# Fitting an antibody to a Desulfovibrio TNase-like protein

A tryptophan sits in a loop near the end of the target, a TNase-like domain-containing protein from Desulfovibrio. With nearby loops and helices, it forms the site for an antibody Fv.

Target: MSGTPSKDRYGRTLARLVLPQGSNVAEILVSEGYAMVYWHADVPRRIFENLLELQRDAVKGRVGMWQVVDIISKRSDTYVGNRKSKRLFTFMCDGSGQISAKNRIEFRNVEQAFDMGFAPARHCRIWPDQ

Starting antibody: VH: QVQLVQSGAEVKKPGASVKVSCKASGYNFIFQVLSWVRQAPGQGLEWMGVILPLVETIYAQKLQGRVTMTTDTSTSTAYMELRSLRSDDTAVYYCARLERLSFDVWGQGTTVTVSS VL: DIQMTQSPSSLSASVGDRVTITCRASEDVDDYLSWYQQKPGKAPKLLIYAADKLQTGVPSRFSGSGSGTDFTLTISSLQPEDFATYYCQQGYREFTFGQGTKLEIK

Structure prediction before any mutation:
Amino acid sequence: MSGTPSKDRYGRTLARLVLPQGSNVAEILVSEGYAMVYWHADVPRRIFENLLELQRDAVKGRVGMWQVVDIISKRSDTYVGNRKSKRLFTFMCDGSGQISAKNRIEFRNVEQAFDMGFAPARHCRIWPDQ
Amino acid sequence: QVQLVQSGAEVKKPGASVKVSCKASGYNFIFQVLSWVRQAPGQGLEWMGVILPLVETIYAQKLQGRVTMTTDTSTSTAYMELRSLRSDDTAVYYCARLERLSFDVWGQGTTVTVSS
Amino acid sequence: DIQMTQSPSSLSASVGDRVTITCRASEDVDDYLSWYQQKPGKAPKLLIYAADKLQTGVPSRFSGSGSGTDFTLTISSLQPEDFATYYCQQGYREFTFGQGTKLEIK
């Protein structure tokens, strides 16, 4: 199974790929910072965890898309995640208020969220406007 | 080897819009992290934004609301459109590849002149 | 925004001189610092990335040093083709450039 990027007419596109199980292509894309890892119950946990480790290396190395992770640094921003779905929300995203208290987690910055395997909910922007 | 070739010079009136193109040759356009940087006459360089063809576009805070950056992957071309032009938008506009947090490949530049 | 201040704004030097240009960031930018050379009418050319790493094809007389807030570009033995304006750039946050240093050859 593969994900297709979605975008609107003016280039607000998220390349949120659902990576194939055990694929060398998926490992290359994540390692080079061309794709981010999304949790899905259909994917074996071990495969998700392996891809997440590759993502951690890519983020630390600031490669590919991760070159911009610091550009819009907002130390006071709060990002909210759902522990069960591994989805990430910002204050401006619909749906953040629907997270049950036991599943709710707050992050100081978006990098922390990506490190823990969270990825933006389908309608949320990764990089909020200032 | 990546090369970036930009569209030709433009002369515009205040209030108009300009759209500059940047055609990339080389490997893997959809994986290129491209940016636009401008330079007013006799001035330094100003970053305008970055486009990640598969992810999102991030604009410089100063230009938010006036700039749109897009791509056409079928032609390996990036575009930058600046709206509501003012005389202080007169500059040379460069596209450049972002690699290792540096701009390692630059287009030849596109001169945009905004005058009454 | 992180402001990048270069010093000096301009200088004149002779072929063979050792030239040093400095760049100071208003905030800690780690080693996310690049140096560029720009000649009149041309696009900038990357010289140094990650504070001290030489870009492929750049002569070894160019070197960079520093971290945090204070950075230096050094040309160990100035050549006639080094006449240009030099810019630093930080990659830590929203990218910003220094105001430039114009190097004139006597």

HC and LC mark the antibody's heavy and light chains, each numbered sequentially; residues with neither label are the target's. All structures and effects come from comparing computed models, not from measurement. The baseline is the best design so far.

## The heavy-chain loops and their neighbours

Problem: Trial 1 makes HC F31K in CDR-H1, where the phenylalanine rests against Leu29 and Tyr34. What does a lysine do here?

Solution: It is predicted to impair binding severely, and no reliable pose emerges. A flexible, charged side chain probably replaces the ring's nonpolar packing poorly.

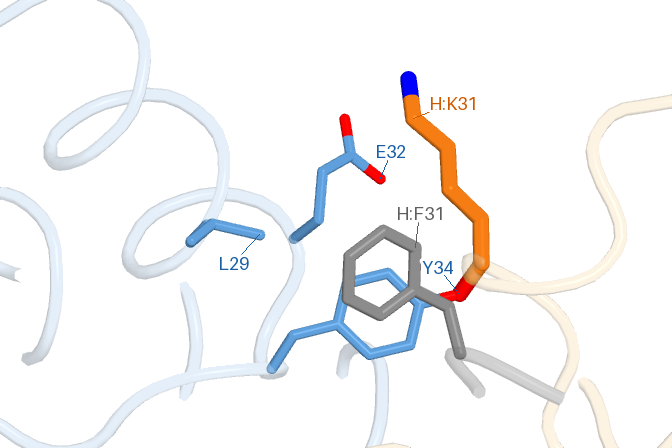
HC F31K near Leu29, Glu32 and Tyr34, with the old side chain gray, the new one orange and target residues blue. These views use one predicted model apiece and draw its polar contacts as dashes; the text follows the consensus of the predictions, so the two can differ.

Problem: Trial 2 combines HC E56S, HC L101Q and LC F95Y. HC Glu56 hydrogen-bonds to the backbone of Ile126 and Trp127, HC Leu101 contacts Gln67, and LC Phe95 lies against Ile71. How does the set fare?

Solution: It ranks far worse, with no dependable pose. Serine may be too short to reach that backbone, while the other changes add polarity at packing contacts.

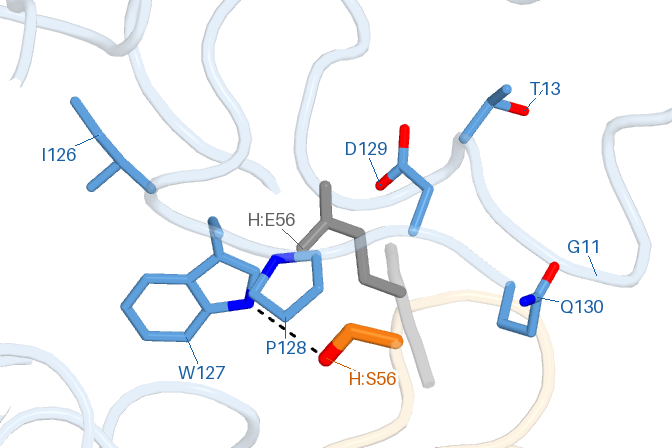
HC E56S with Ile126, Trp127 and Asp129.

Problem: Trial 3 makes HC T57P, HC R100F and LC F95S. The threonine grazes Arg125, the arginine's backbone hydrogen-bonds to Gln67, and the phenylalanine covers Ile71. What follows?

Solution: The modelled interface deteriorates sharply, leaving placement uncertain. Uncovering Ile71 or constraining CDR-H2 with proline could each contribute.

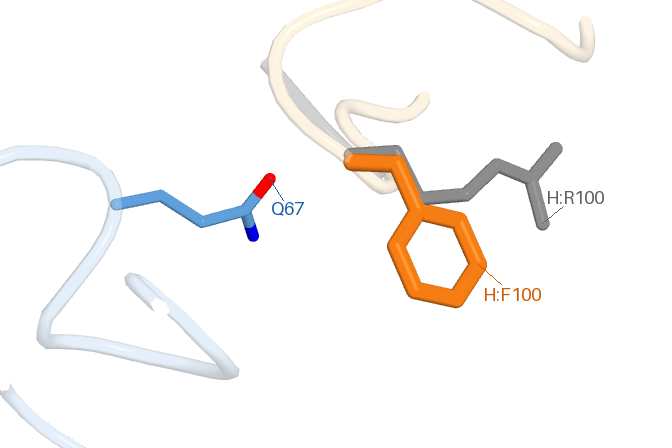
HC R100F beside Gln67.

Problem: Trial 4 joins HC F31K, at Leu29 and Tyr34, with HC L52P and HC V55F. Both CDR-H2 residues contact Met65, and the valine also meets Ile126. What is the effect?

Solution: The combination is expected to hurt. In a shifted pose, HC Lys31 forms a salt bridge with Glu32, HC Pro52 meets Val68, and HC Phe55 reaches Met36, Met65, Trp66 and Trp127. These contacts apparently fail to repay the disturbed fit.

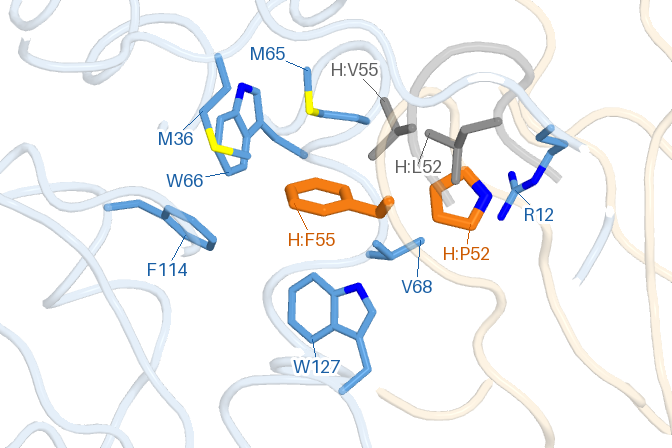
HC V55F and L52P among Met36, Met65, Trp66, Val68 and Trp127.

Problem: Trial 5 pairs HC L98I with LC E94G. The CDR-H3 leucine packs against Gln67 and hydrogen-bonds to it through its backbone; the glutamate skims Ile71. How do these changes rank?

Solution: They rank far worse, and the complex cannot be modelled with confidence. Isoleucine branches closer to the backbone and might distort the loop at Gln67, though glycine could also loosen CDR-L3.

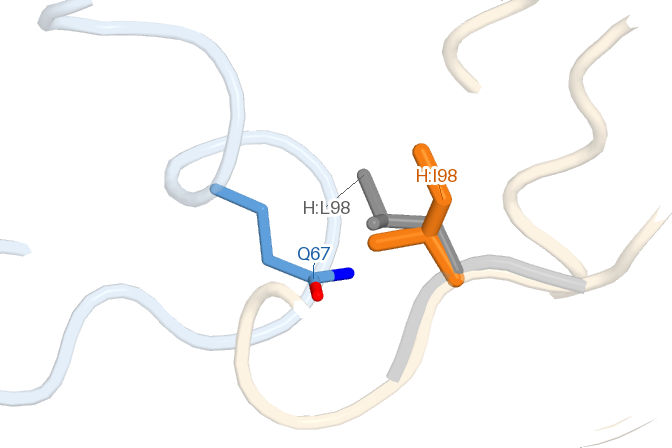
HC L98I beside Gln67.

Problem: Trial 6 makes HC F31S, V33I and R100M. HC Phe31 lies on Leu29 and Tyr34, HC Val33 brushes Gly64 and Gln67, and HC Arg100 offers its backbone to Gln67. What happens?

Solution: The set is predicted to diminish binding greatly and yields no trustworthy pose. Losing the ring would fit trial 1, but the other changes may share the blame.

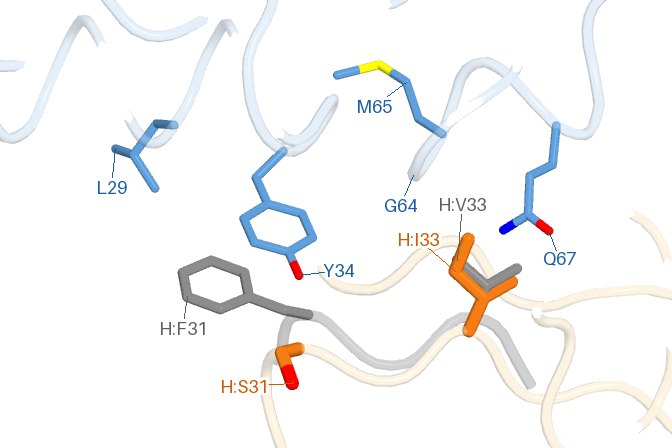
HC F31S and V33I near Leu29, Tyr34, Gly64 and Gln67.

## CDR-H2 and the light-chain rim

Problem: Trial 7 tries HC L52F and V55P, replacing residues that both lean on Met65. How does the interface respond?

Solution: It deteriorates greatly in the model, with no settled pose. A larger ring may crowd Met65, and proline may bend the loop unfavorably.

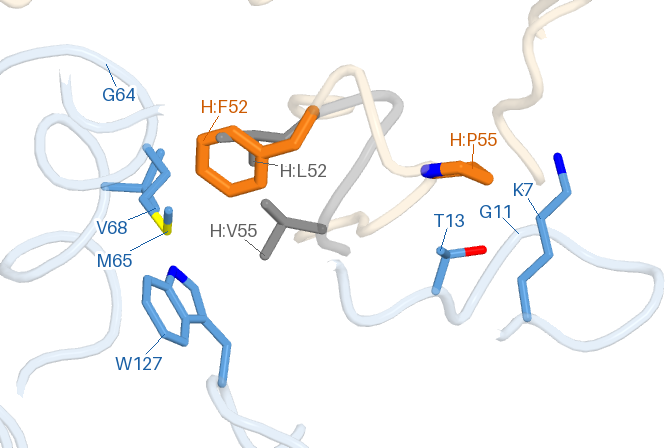
HC V55P and L52F near Met65, Val68 and Trp127.

Problem: Trial 8 makes HC L54Y, HC I58L and LC D52K. HC Leu54 only skirts Thr13, Leu14 and Ala15, HC Ile58 contacts Val68 and Trp127, and LC Asp52 has no consistent partner. What is the outcome?

Solution: The set is predicted to improve binding, and all three changes enter the baseline. HC Tyr54 now packs against Leu14, and HC Leu58 against Val68, Ile71 and Arg75; LC Lys52 still has no partner. Elsewhere, HC Gln64 gains a hydrogen bond to the Asp129 backbone, while HC Trp47 leaves Ile71. Fuller nonpolar packing is a plausible cause, though no change is tested alone.

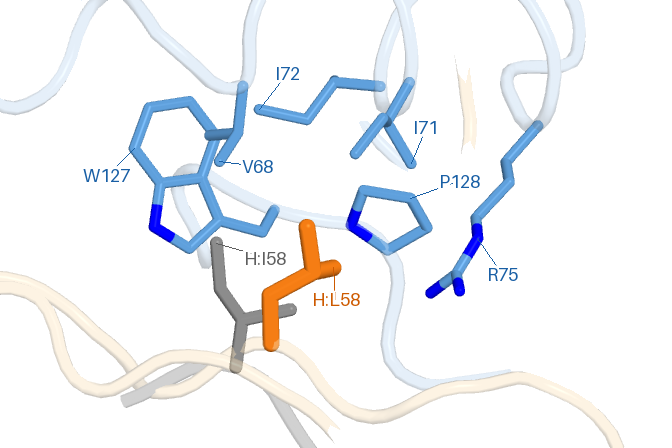
HC I58L among Val68, Ile71, Arg75 and Trp127.

Problem: Trial 9 makes HC F31M, L52I and L58Y. The old residues contact, respectively, Leu29 and Tyr34; Met65 and Trp127; and Val68, Ile71 and Arg75. How do the replacements do?

Solution: They are expected to hurt badly, and no convincing pose remains. All are largely hydrophobic, which suggests that shape matters as well.

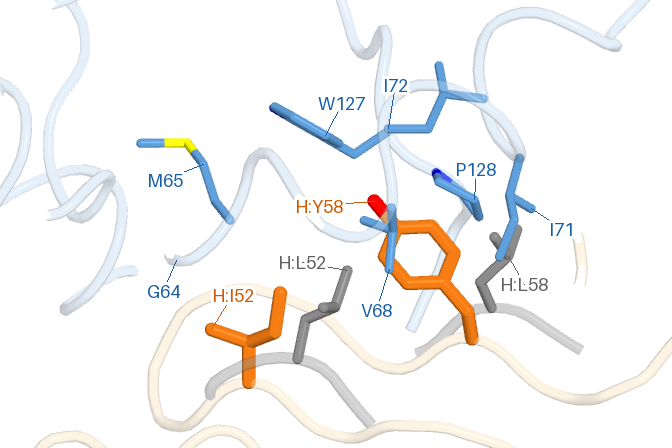
HC L58Y and L52I near Met65, Val68, Ile71 and Trp127.

Problem: Trial 10 makes LC Y32I in CDR-L1, where the tyrosine only lightly meets Arg62 and Asp70. What results?

Solution: The design ranks far worse and lacks a reliable pose. Such faint contacts do not explain this; the ring may support neighbouring loops.

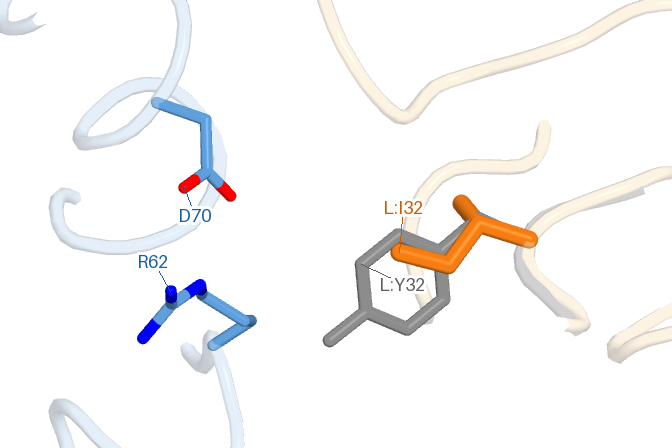
LC Y32I near Arg62 and Asp70.

Problem: Trial 11 makes HC V50W and V55F. The first valine grazes Val68; the second sits against Met65 and Trp127. What do aromatic rings do here?

Solution: Together they are predicted to impair binding heavily. The antibody adopts a different pose, with HC Trp50 on Ile71 and HC Phe55 against Ile72, Arg75 and Ile126 through Pro128. The original arrangement probably lacks room for this bulk.

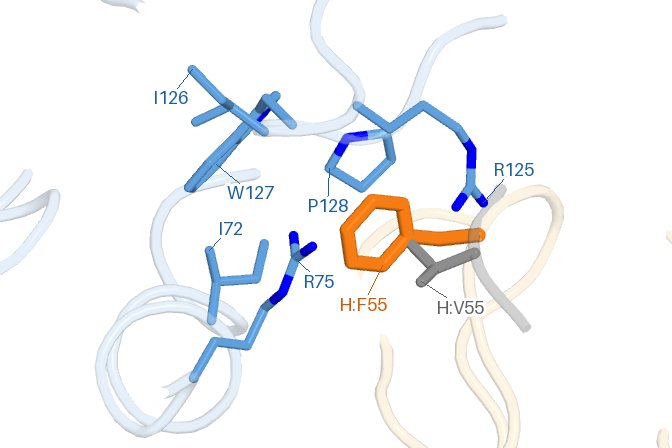
HC V55F with Ile72, Arg75, Ile126 and Trp127.

Problem: Trial 12 makes HC L52A and Y54A, at the leucine's contact with Met65 and Trp127 and the tyrosine's with Leu14. What does alanine bring?

Solution: The modelled interface deteriorates drastically, with no credible pose. Methyl groups are presumably too small to cover these surfaces.

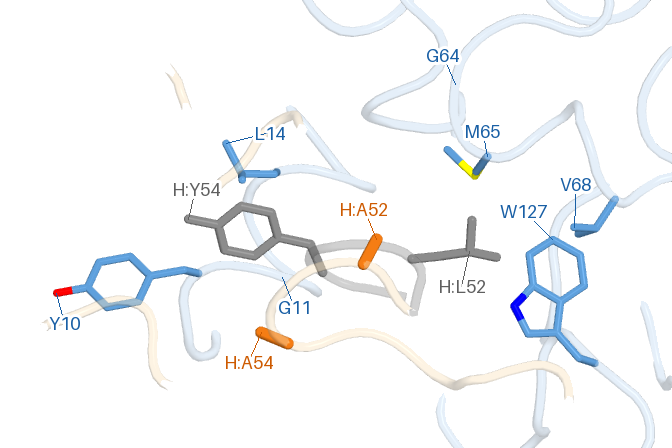
HC Y54A and L52A near Leu14, Met65 and Trp127.

## The charged edges

Problem: Trial 13 pairs HC E56A with LC Y92F. The glutamate forms a salt bridge with Arg125 and hydrogen-bonds to the Ile126 and Trp127 backbone; the tyrosine brushes Asp70. How does the pair fare?

Solution: It is predicted to diminish binding. The pose shifts, HC Ala56 retains only packing with Trp127, and LC Phe92 still just brushes Asp70. Losing the carboxylate's polar contacts is the likelier cause.

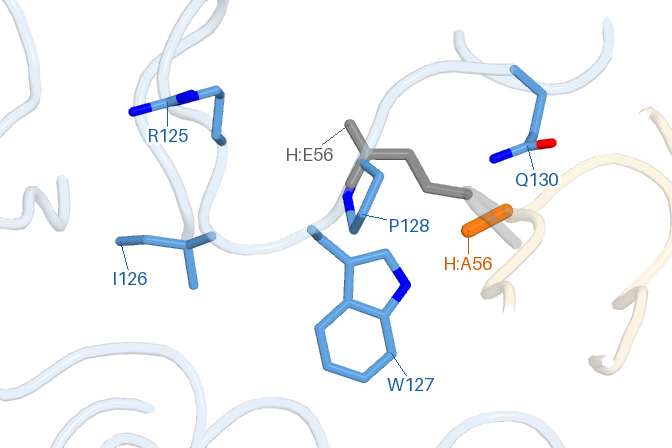
HC E56A beside Arg125, Ile126 and Trp127.

Problem: Trial 14 makes LC Y92S and R93E in CDR-L3. The tyrosine skims Asp70, and the arginine lies against Lys74, also positive. What is the effect?

Solution: The pair is expected to help and joins the baseline. LC Glu93 forms a salt bridge with Lys74, while LC Ser92 remains marginal. Relief of charge repulsion may outweigh the contacts lost at Trp127 and Asp129, though the serine could contribute.

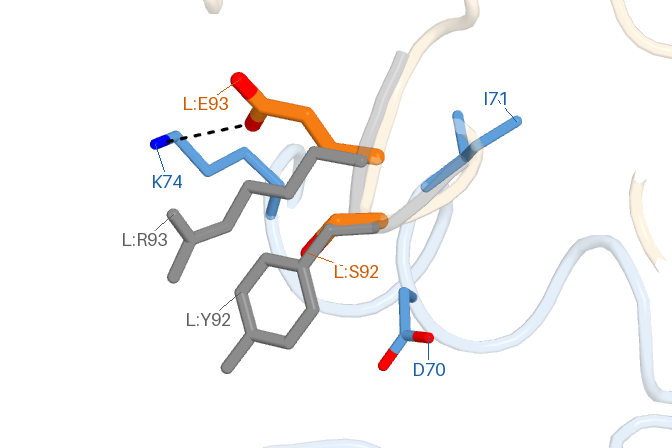
LC R93E and Y92S near Asp70, Ile71 and Lys74.

Problem: Trial 15 makes LC E93G, replacing the glutamate paired with Lys74. What follows?

Solution: The modelled interface improves, and glycine is kept. It hardly contacts Ile71 or Lys74, and HC Glu56 switches its salt bridge from Arg125 to Arg16. The bridge from LC position 93 thus seems dispensable; glycine also avoids repulsion and may let the loop settle.

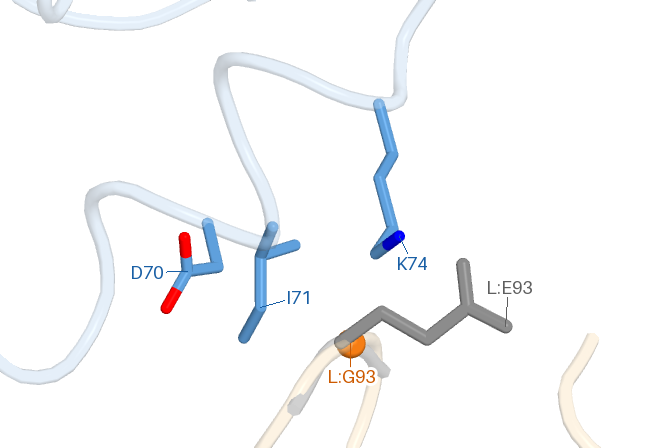
LC E93G near Asp70, Ile71 and Lys74.

## The whole interface

The best design comes from trial 15 and carries HC L54Y and I58L with LC D52K, Y92S and R93G. It ranks far better than the start, and its predicted interface is moderately confident.

Final antibody: VH: QVQLVQSGAEVKKPGASVKVSCKASGYNFIFQVLSWVRQAPGQGLEWMGVILPYVETLYAQKLQGRVTMTTDTSTSTAYMELRSLRSDDTAVYYCARLERLSFDVWGQGTTVTVSS VL: DIQMTQSPSSLSASVGDRVTITCRASEDVDDYLSWYQQKPGKAPKLLIYAAKKLQTGVPSRFSGSGSGTDFTLTISSLQPEDFATYYCQQGSGEFTFGQGTKLEIK

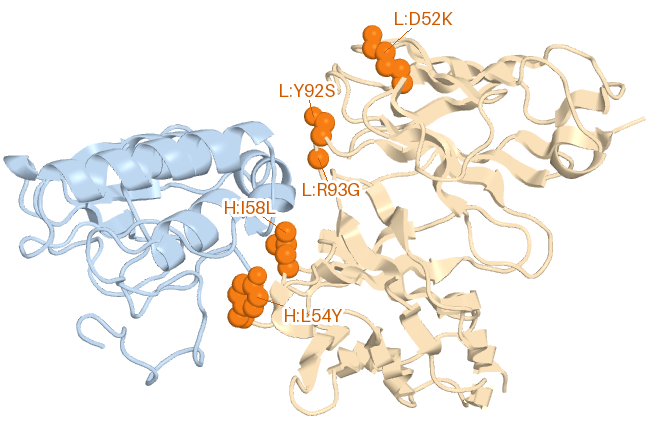
The final complex, with the target pale blue, the antibody pale orange and changed side chains as orange spheres.

The predictions favor well-fitted nonpolar side chains: aromatic HC Phe31 and Tyr54 over Leu14 and Tyr34, aliphatic HC Leu52 and Val55 around Trp127, and HC Leu58 and LC Phe95 on Ile71. Gln67 takes hydrogen bonds from the backbone of HC Leu98, Arg100 and Leu101, so CDR-H3's shape appears worth preserving.

Acidic residues suit the basic edges in the final model. HC Glu56 pairs with Arg16 and hydrogen-bonds to the Ile126 and Trp127 backbone, LC Glu27 pairs with Lys74, and LC Glu94 with Arg75. At LC position 93, glycine is favored.

The models argue against replacing HC Phe31 or LC Tyr32, and against a positive charge facing Lys74. On evidence from combined changes, they also discourage proline, alanine or extra bulk in the closely packed parts of CDR-H2.